# Mutating an antibody Fv against a dinitrogenase cofactor biosynthesis protein

An arginine on a target helix, surrounded by loops from both antibody chains, is the most distinctive residue of this site. The target is a dinitrogenase iron-molybdenum cofactor biosynthesis domain-containing protein from the FCB group, and the binder is an antibody Fv.

Target sequence: MKIAIPLVSGKLSSHFGHCDQFGIYEIEENKIVSTKMENPPGHEPGALPKWLKENSVTLVLAGGMGSRAQNLFESFGIHVSIGVPSWTPEEIVKAYLEDKLPIGDNICDH

Starting Fv: VH: QVQLQESGPGLVKPSQTLSLTCSFSGFSLSTIGVGVGWIRQPSGKGLEWLAHIYGSGSKDYNPSLKSRLTISKDTSKNQVSLKITSVTAADTAVYFCAHDREEYETSDYWGQGTLVTVSS VL: DIQMTQSTSSLSASVGDRVTITCRASQSINLSLNWYQQKPGKAVKLLIYYASVLYSGVPSRFSGSGSGTDYTLTISSLQQEDFATYFCQQGESPAITFGQGTKLEIK

The two are predicted to dock like this:
């Protein structure tokens, strides 16, 4: 699976619409096997979820995202978890893999 | 450049159906994540959202008005239509259409609005 | 429905003032809050989305902050063109709602 984390100044952005980079983490057998930092696409409509799908991202960990935005991401096969603290992406992914990430999941199948 | 323009009847009698058309340019409803919303403002009052329609065909209605509202699109004509049935004086307002971004849940470009008066 | 309350309906200020406009949601909206500016005879303009993100072309004197139920729009040094009515809007639920508006008037 691949996890994407929107970042501002090296930490999770409080919401996905305000970030300067995405951290993309490839997970196999509950371990990080690849990491990369990518510049997000421009602000054209639908560009962000399309770009994440093209990068084979299946999960976004974010601070905030409204219900319509979450539905749009799900239409691309991308699950979203919100309420993630503004930590470093390394701390977030470690906590996620250990099932210790303090998130309020408001998506039914996540 | 995104532009939207509302057109409507100006005056409608009570109990009739109000029909509005939004004509737009600079974007297409074939684009995923793009939609058109309708918002109204009675004189001297705040903004009330009515409905959205997106390129996917997904629609949302203001729940307090849902039984009276129908939104539809004609993608090839770059038009969105709104109908409001059984109008009363409470439906007198300026009606706006707006370009909506689903991923940001915003109305980032608005038309100038068209006044509709329901004469009682 | 999520109710949005702007407790101040009208605010008087002078050019150069720092102005703060507040907005409260009836429940947490997880930063899904937008700010709009309306002037008579002009198209409504988006200023701020996701509570704090400045929309393209909006002057940097505008900023937004807040979380949970409480949000603010700040104008750091008021200009003549900033006298307008300001609305907040939540997008957390499919049922979009706006605050009643705060009219910013010249003192």
């Amino acid at each position: 699976m691949k996890i994407a984390i929107p970042l501002v100044s090296g930490k999770l952005s409080s919401h996905f619409g305000h970030c300067d980079q995405f951290g993309i983490y490839e997970i196999e057998e509950n371990k990080i096997v690849s990491t990369k930092m990518e510049n997000p696409p421009g602000h054209e409509p639908g560009a962000l979820p399309k770009w994440l799908k093209e990068n084979s991202v299946t999960l976004v960990l974010a601070g905030g995202m409204g219900s319509r935005a979450q539905n749009l991401f799900e239409s691309f096969g991308i699950h979203v978890s919100i309420g993630v603290p503004s930590w470093t992406p390394e701390e977030i992914v470690k906590a996620y893999l250990e099932d210790k990430l303090p998130i309020g999941d408001n998506i039914c199948d996540h | 450049q995104v532009q939207l323009q509302e057109s409507g009847p100006g005056l409608v009698k009570p109990s009739q159906t109000l029909s509005l058309t939004c004509s737009f340019s600079g974007f297409s409803l074939s684009t995923i994540g793009v939609g058109v919303g309708w918002i109204r403002q009675p004189s001297g009052k705040g903004l009330e959202w009515l409905a959205h329609i997106y390129g996917s065909g997904s629609k949302d209605y203001n729940p307090s008005l849902k039984s009276r509202l129908t939104i539809s699109k004609d993608t090839s004509k770059n038009q969105v239509s709104l109908k409001i049935t059984s109008v009363t004086a409470a439906d007198t307002a300026v009606y706006f259409c707006a370009h909506d971004r689903e991923e940001y849940e915003t109305s980032d470009y608005w038309g100038q609005g068209t006044l509709v008066t329901v004469s009682s | 429905d999520i109710q949005m309350t702007q407790s101040t309906s009208s605010l008087s200020a002078s050019v150069g003032d720092r102005v703060t406009i507040t907005c409260r949601a009836s429940q947490s909206i997880n930063l899904s809050l937008n700010w709009y500016q309306q002037k008579p005879g002009k198209a409504v303009k988006l200023l701020i989305y996701y509570a704090s993100v400045l929309y393209s072309g909006v002057p940097s004197r505008f900023s937004g902050s807040g979380s949970g139920t409480d949000y603010t729009l700040t104008i750091s040094s008021l200009q003549q063109e900033d006298f307008a009515t300001y609305f907040c809007q939540q997008g957390e639920s499919p049922a979009i709602t706006f605050g009643q508006g705060t009219k910013l008037e010249i003192k």

Binder residues are marked HC (heavy chain) or LC (light chain), and unmarked residues belong to the target. Numbering runs sequentially along each chain and follows no antibody scheme. All structures and binding outcomes are computational predictions, and none is measured.

At the outset, the arginine, R68, lies against HC H52, HC Y54 and LC I96 and forms a salt bridge with HC D60. Heavy-chain loops also cover P45, L72 and F76, while the light chain meets H15, F16 and M65. Each step mutates the parent sequence, meaning the best design so far.

## Step 1. HC E105D + LC I96V

The HC E105D + LC I96V variant is predicted to bind more strongly than the starting sequence. Both side chains lose a carbon. In CDR-H3, the aspartate keeps the glutamate's hydrogen bonds to the R68 and A69 backbone but drops that to S67, which LC G91 and LC P94 now engage. The valine in CDR-L3 only grazes R68. Shorter side chains may let the loops settle differently around the helix, though neither mutation is isolated. Both are carried forward.

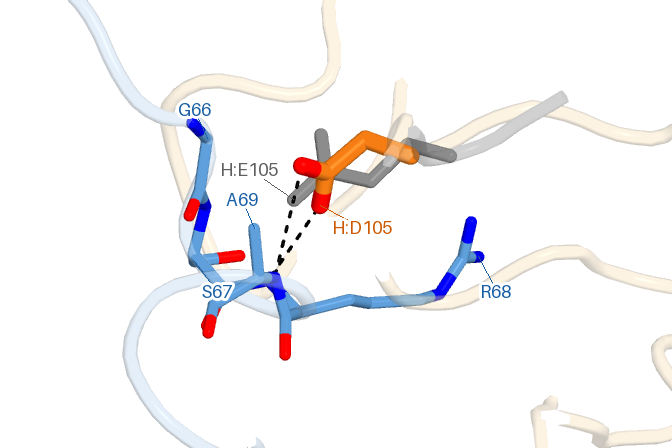
HC E105D is shown with the old side chain in gray, the new one in orange and target G66, S67, R68 and A69 in blue. Throughout, dashed lines are the polar contacts of just the one model drawn; the text goes by what most predictions agree on, which may be fewer bonds.

## Step 2. HC D105G + LC V53A

Variant HC D105G + LC V53A behaves in the model as a severely compromised binder. Glycine removes the side chain that bonds to the R68 and A69 backbone, while alanine trims a CDR-L2 valine that only brushes H18. The variant cannot be placed reliably on the target, so its contacts offer no explanation. The parent sequence stands.

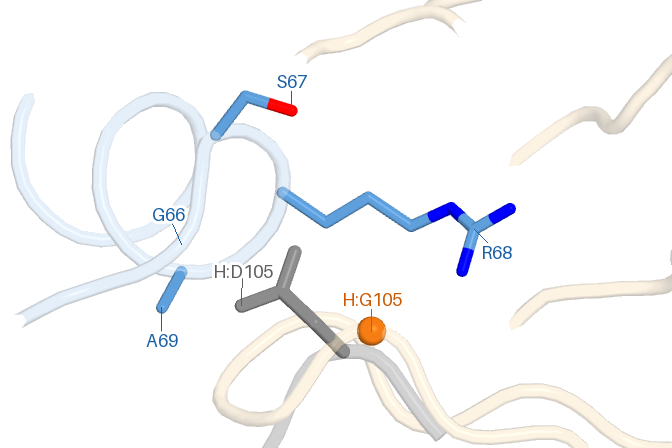
HC D105G is laid onto the earlier design's pose beside target G66, S67, R68 and A69.

## Step 3. HC Y54F

Benchmarked against the parent sequence, HC Y54F ranks lower for predicted binding. This CDR-H2 ring still rests against R68, but without its hydroxyl it loses a hydrogen bond to N71. LC G91 and LC P94 also release S67. The hydroxyl probably helps position the Fv along the helix, and tyrosine is retained.

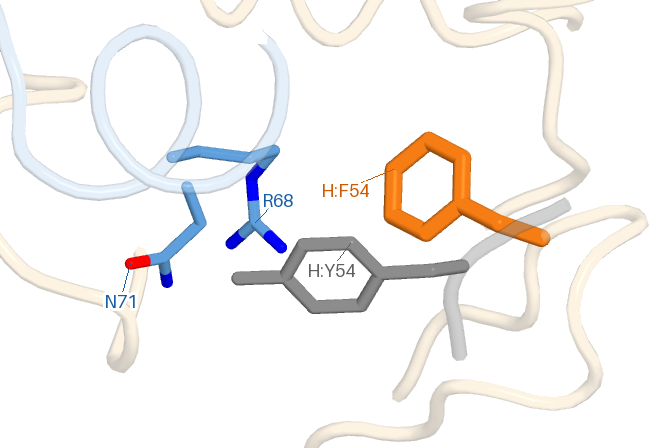
HC Y54F is shown with target R68 and N71.

## Step 4. HC E102Q + LC E92K

The expected effect of HC E102Q + LC E92K is to improve binding. The CDR-H3 glutamine preserves contacts with R68 and A69, reaches L72 and adds a hydrogen bond to the R68 backbone, plausibly because an amide can donate where a carboxylate cannot. The CDR-L3 lysine keeps backbone bonding to S67 and exchanges contact with I107 for a salt bridge to target D105. Either mutation could account for the gain, and both enter the parent sequence.

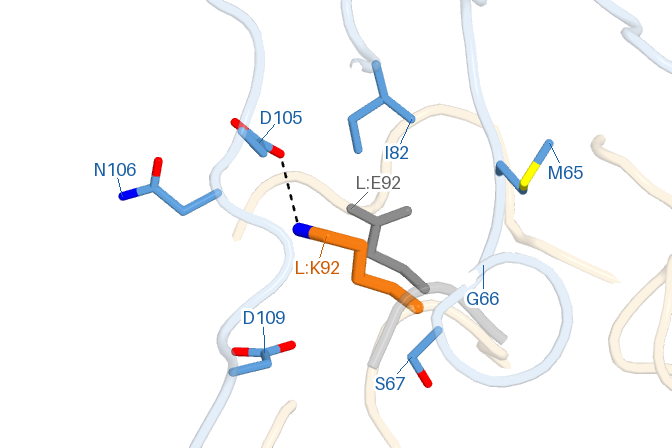
LC E92K is shown among target residues including S67, I82 and D105.

## Step 5. HC D105G + LC N30L

For HC D105G + LC N30L, computed binding is on par with that of the parent sequence. Leucine in CDR-L1 leans on I82 as asparagine does. Glycine keeps a backbone hydrogen bond to R68 but gives up the aspartate's salt bridge to it and the bonds to the G66, R68 and A69 backbone. Either these are dispensable in this background or the more hydrophobic leucine compensates. Neither mutation is adopted.

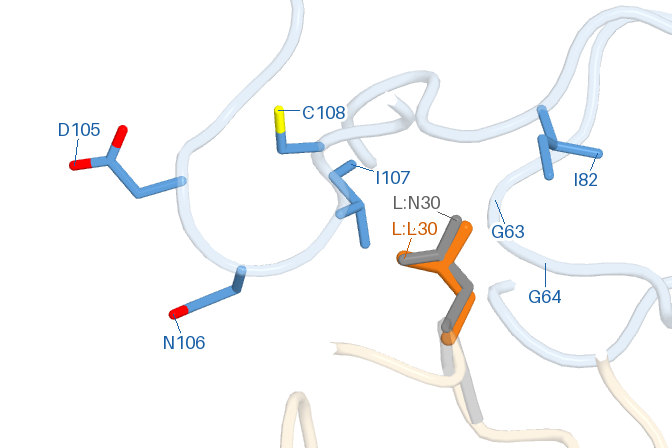
LC N30L is shown with target I82 and residues including G64 and I107.

## Step 6. HC V34I

Variant HC V34I is modelled as a binder equivalent to the parent sequence. Both branched side chains meet P45 from CDR-H1, and the extra carbon finds no new partner. Valine appears sufficient for this hydrophobic contact and stays.

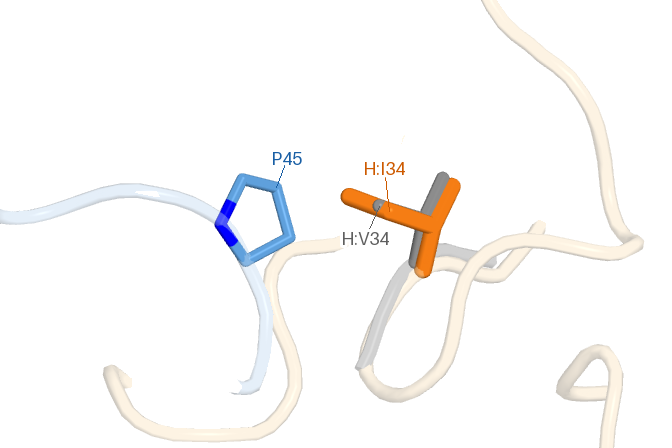
HC V34I is shown beside target P45.

## Step 7. HC E103K + LC Y50F

Compared with the parent sequence, HC E103K + LC Y50F ranks far lower for predicted binding. Beforehand, HC E103 bonds to the G46 backbone and touches L72, while LC Y50 lies against F16 and M65 and bonds to the G66 backbone. The variant docks differently, with the lysine at target M1, N30 and Y96 and the phenylalanine just reaching M1. Charge reversal in CDR-H3 may disfavor the original pose, although this step cannot separate the mutations. Both are discarded.

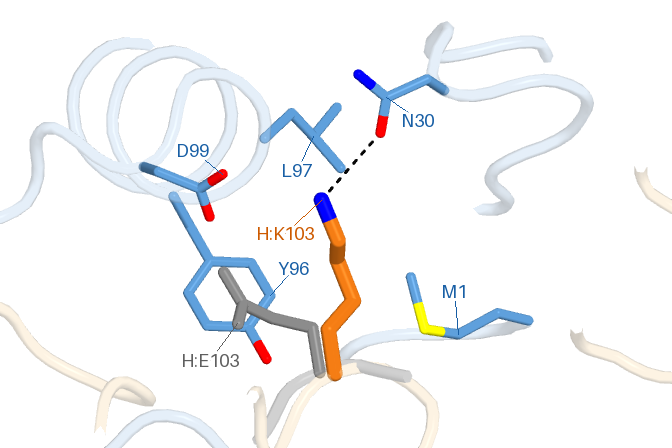
HC E103K is shown near target M1, N30 and Y96, with the old binder laid onto the new pose.

## Step 8. HC T106W + LC K92Y

What HC T106W + LC K92Y does to predicted binding is reduce it. The CDR-H3 tryptophan, like threonine, hardly reaches R68. The tyrosine retains backbone bonds to S67 and meets I82, but forfeits the salt bridge to target D105. LC Y50 also lets go of M65 and G66, and new contacts elsewhere with H15 and E44 apparently do not compensate. Added bulk at either position may shift the interface. The parent sequence is unchanged.

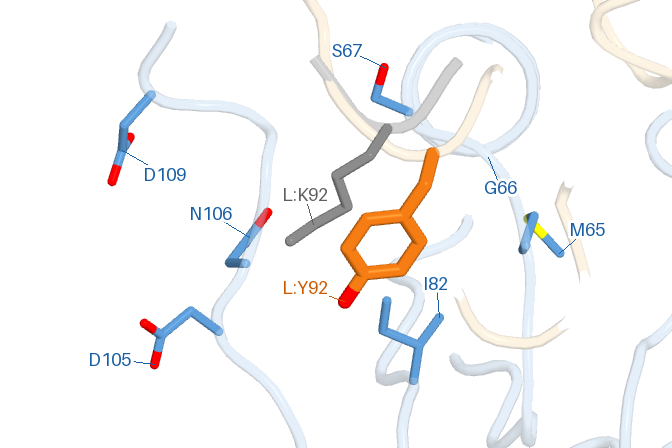
LC K92Y is shown with target residues including S67, I82 and D105.

## Step 9. LC S28Y

Binding of the LC S28Y variant is predicted to match that of the parent sequence. The CDR-L1 serine only skims target D105, whereas tyrosine lies against I107. This seemingly peripheral contact brings no evident benefit, so serine remains.

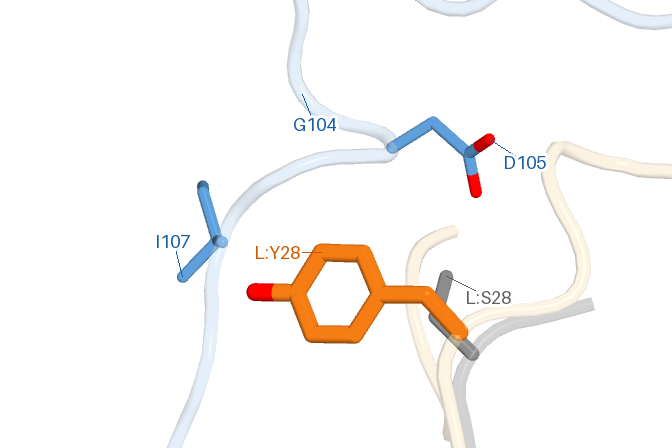
LC S28Y is shown beside target G104, D105 and I107.

## Step 10. HC D105N + LC S52P

Variant HC D105N + LC S52P emerges from the prediction as a much poorer binder. Neutral asparagine still touches and hydrogen-bonds to R68 but loses the salt bridge and the bonds to the target backbone. Proline in CDR-L2 removes the serine's hydrogen bond to H15 and may distort its loop. Because step 5 tolerates loss of the aspartate, the missing charge alone is an uncertain explanation. Neither mutation is kept.

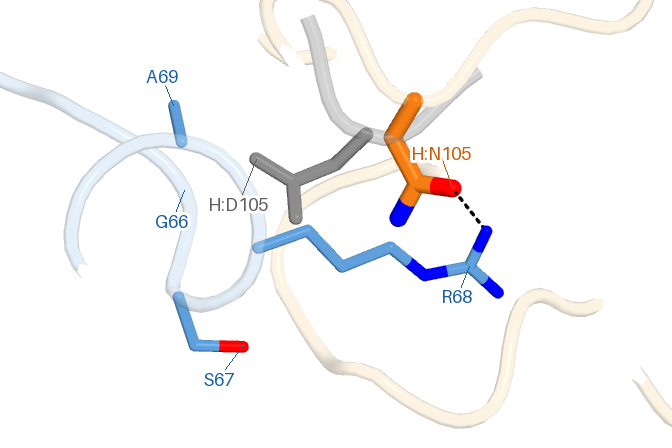
HC D105N is shown with target G66, S67, R68 and A69.

## Step 11. HC I32W + HC G33I

Set against the parent sequence, HC I32W + HC G33I ranks far lower for computed binding. Tryptophan loses the original isoleucine's contact with F76 and finds no stable replacement. Next to it, a glycine that scarcely meets L72 becomes an isoleucine pressed against P45, G46 and L72. Meanwhile HC T31 loses P45, HC E103 loses L72 and LC Y50 loses F16, suggesting that the enlarged CDR-H1 displaces existing contacts. The pair is dropped.

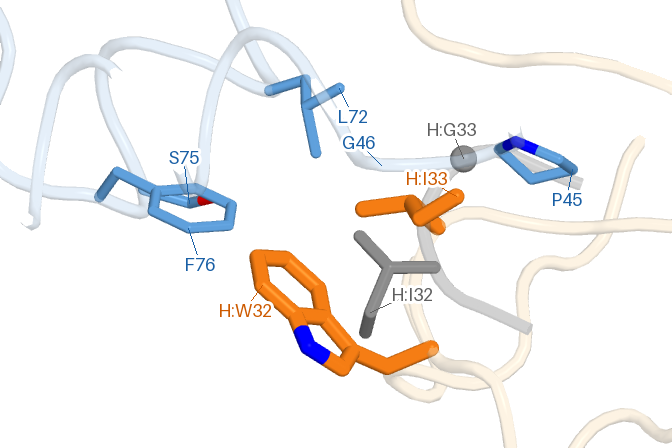
HC I32W + HC G33I is shown with target P45, G46, L72, S75 and F76.

## Step 12. LC K92A

The modelled effect of LC K92A is to improve binding. Alanine gives up the salt bridge to target D105 and the backbone bonds to S67, leaving only glancing contact with G66, S67 and I107. LC P94 gains C108, while LC S32 loses its bond to G66. These contacts do not readily explain the gain, though a small side chain may ease the fit of CDR-L3. The variant becomes the parent sequence.

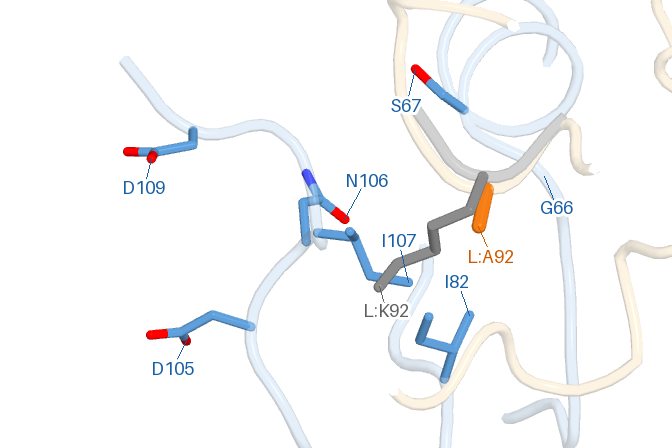
LC K92A is shown among target residues including G66, S67, D105 and I107.

## Step 13. HC Y104L

For HC Y104L, expected binding is level with that of the parent sequence. Leucine loses the tyrosine's hydrogen bond to H43 and makes no lasting target contact, and HC E103 slips off L72. These CDR-H3 interactions seem to contribute little. The mutation is not carried forward.

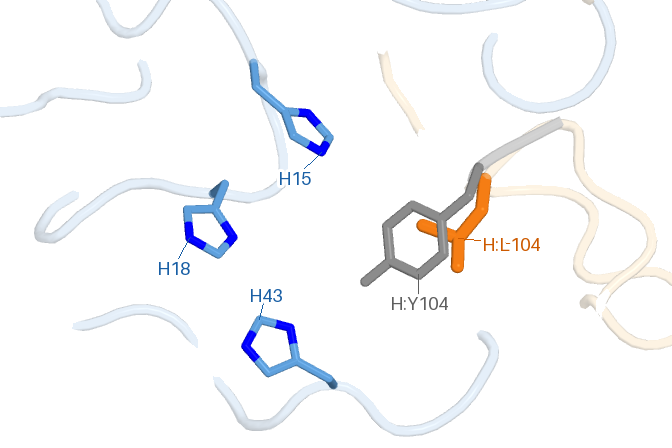
HC Y104L is shown near target H15, H18 and H43.

## Step 14. LC I29W + LC A92T

Variant LC I29W + LC A92T is predicted to be a greatly weakened binder. Tryptophan in CDR-L1 turns a faint contact with I107 into a fuller one, and threonine meets G66 and restores backbone bonds to S67. However, LC L31 leaves S14, and LC Y50 trades M65 and G66 for G17. One or both larger residues may push the light chain out of register. The parent sequence is retained.

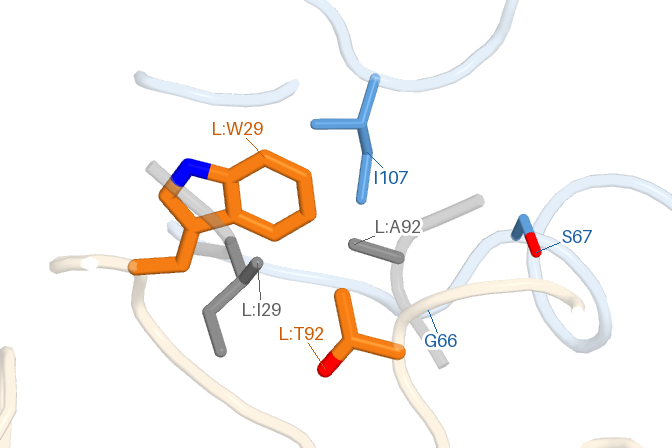
LC I29W + LC A92T is shown with target G66, S67 and I107.

## Step 15. LC Y50F

Benchmarked against the parent sequence, LC Y50F ranks about equally for predicted binding. The CDR-L2 ring stays against H15, F16 and M65 and adds G64, while its hydrogen bond to G66 disappears. The hydroxyl thus seems dispensable, which points to HC E103K as the likelier cause in step 7, although the backgrounds differ. Tyrosine stays.

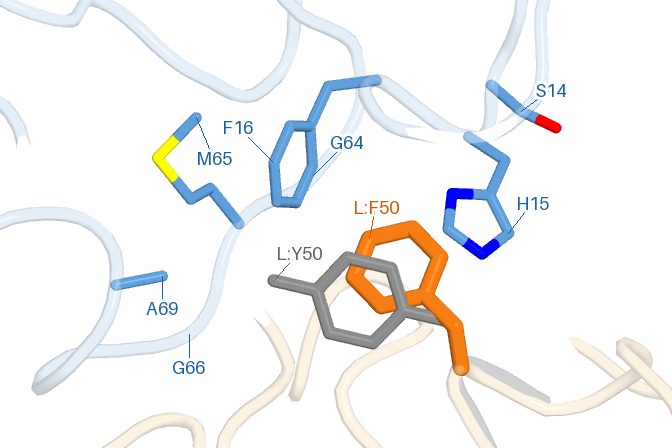
LC Y50F is shown with target residues including H15, F16, G64, M65 and G66.

## The resulting design and the target's preferences

The best design is that of step 12, which carries HC E102Q + HC E105D + LC E92A + LC I96V and is predicted to bind far better than the starting Fv.

Final Fv: VH: QVQLQESGPGLVKPSQTLSLTCSFSGFSLSTIGVGVGWIRQPSGKGLEWLAHIYGSGSKDYNPSLKSRLTISKDTSKNQVSLKITSVTAADTAVYFCAHDRQEYDTSDYWGQGTLVTVSS VL: DIQMTQSTSSLSASVGDRVTITCRASQSINLSLNWYQQKPGKAVKLLIYYASVLYSGVPSRFSGSGSGTDYTLTISSLQQEDFATYFCQQGASPAVTFGQGTKLEIK

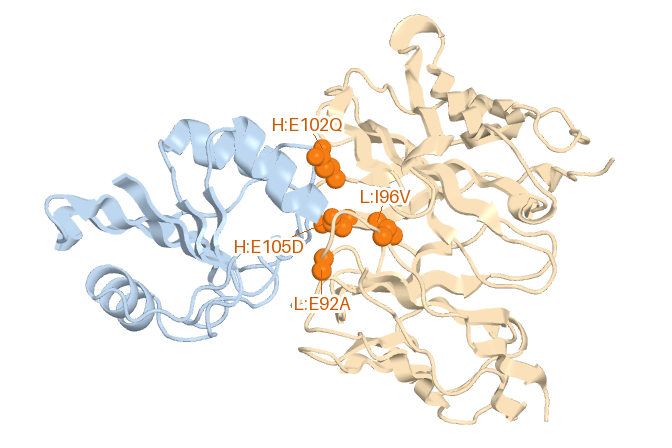
The final complex is shown with the target in pale blue, the binder in pale orange and the side chains that differ from the start as orange spheres.

The predictions favor a polar and aromatic enclosure for R68, built from HC H52, HC Y54, HC D100, HC Q102 and HC D105. Tyrosine is preferred to phenylalanine at HC 54. Glutamine at HC 102, aspartate at HC 105 and valine at LC 96 are supported only by paired mutations, and the aspartate is not always required. Alanine outperforms lysine at LC 92 despite making fewer bonds.

On the flanks, the favored design offers an aromatic ring at LC 50 to F16 and M65, valine at HC 34 to P45 (isoleucine serves equally), isoleucine at HC 32 to F76, and glutamate at HC 103 to the G46 backbone. With the caution that paired mutations demand, the predictions argue against lysine at HC 103, asparagine at HC 105 with proline at LC 52, and added bulk at HC 32 and 33 or around LC 29 and 92. Overall, they favor compact side chains that preserve the surrounding fit over larger ones that merely add a local contact.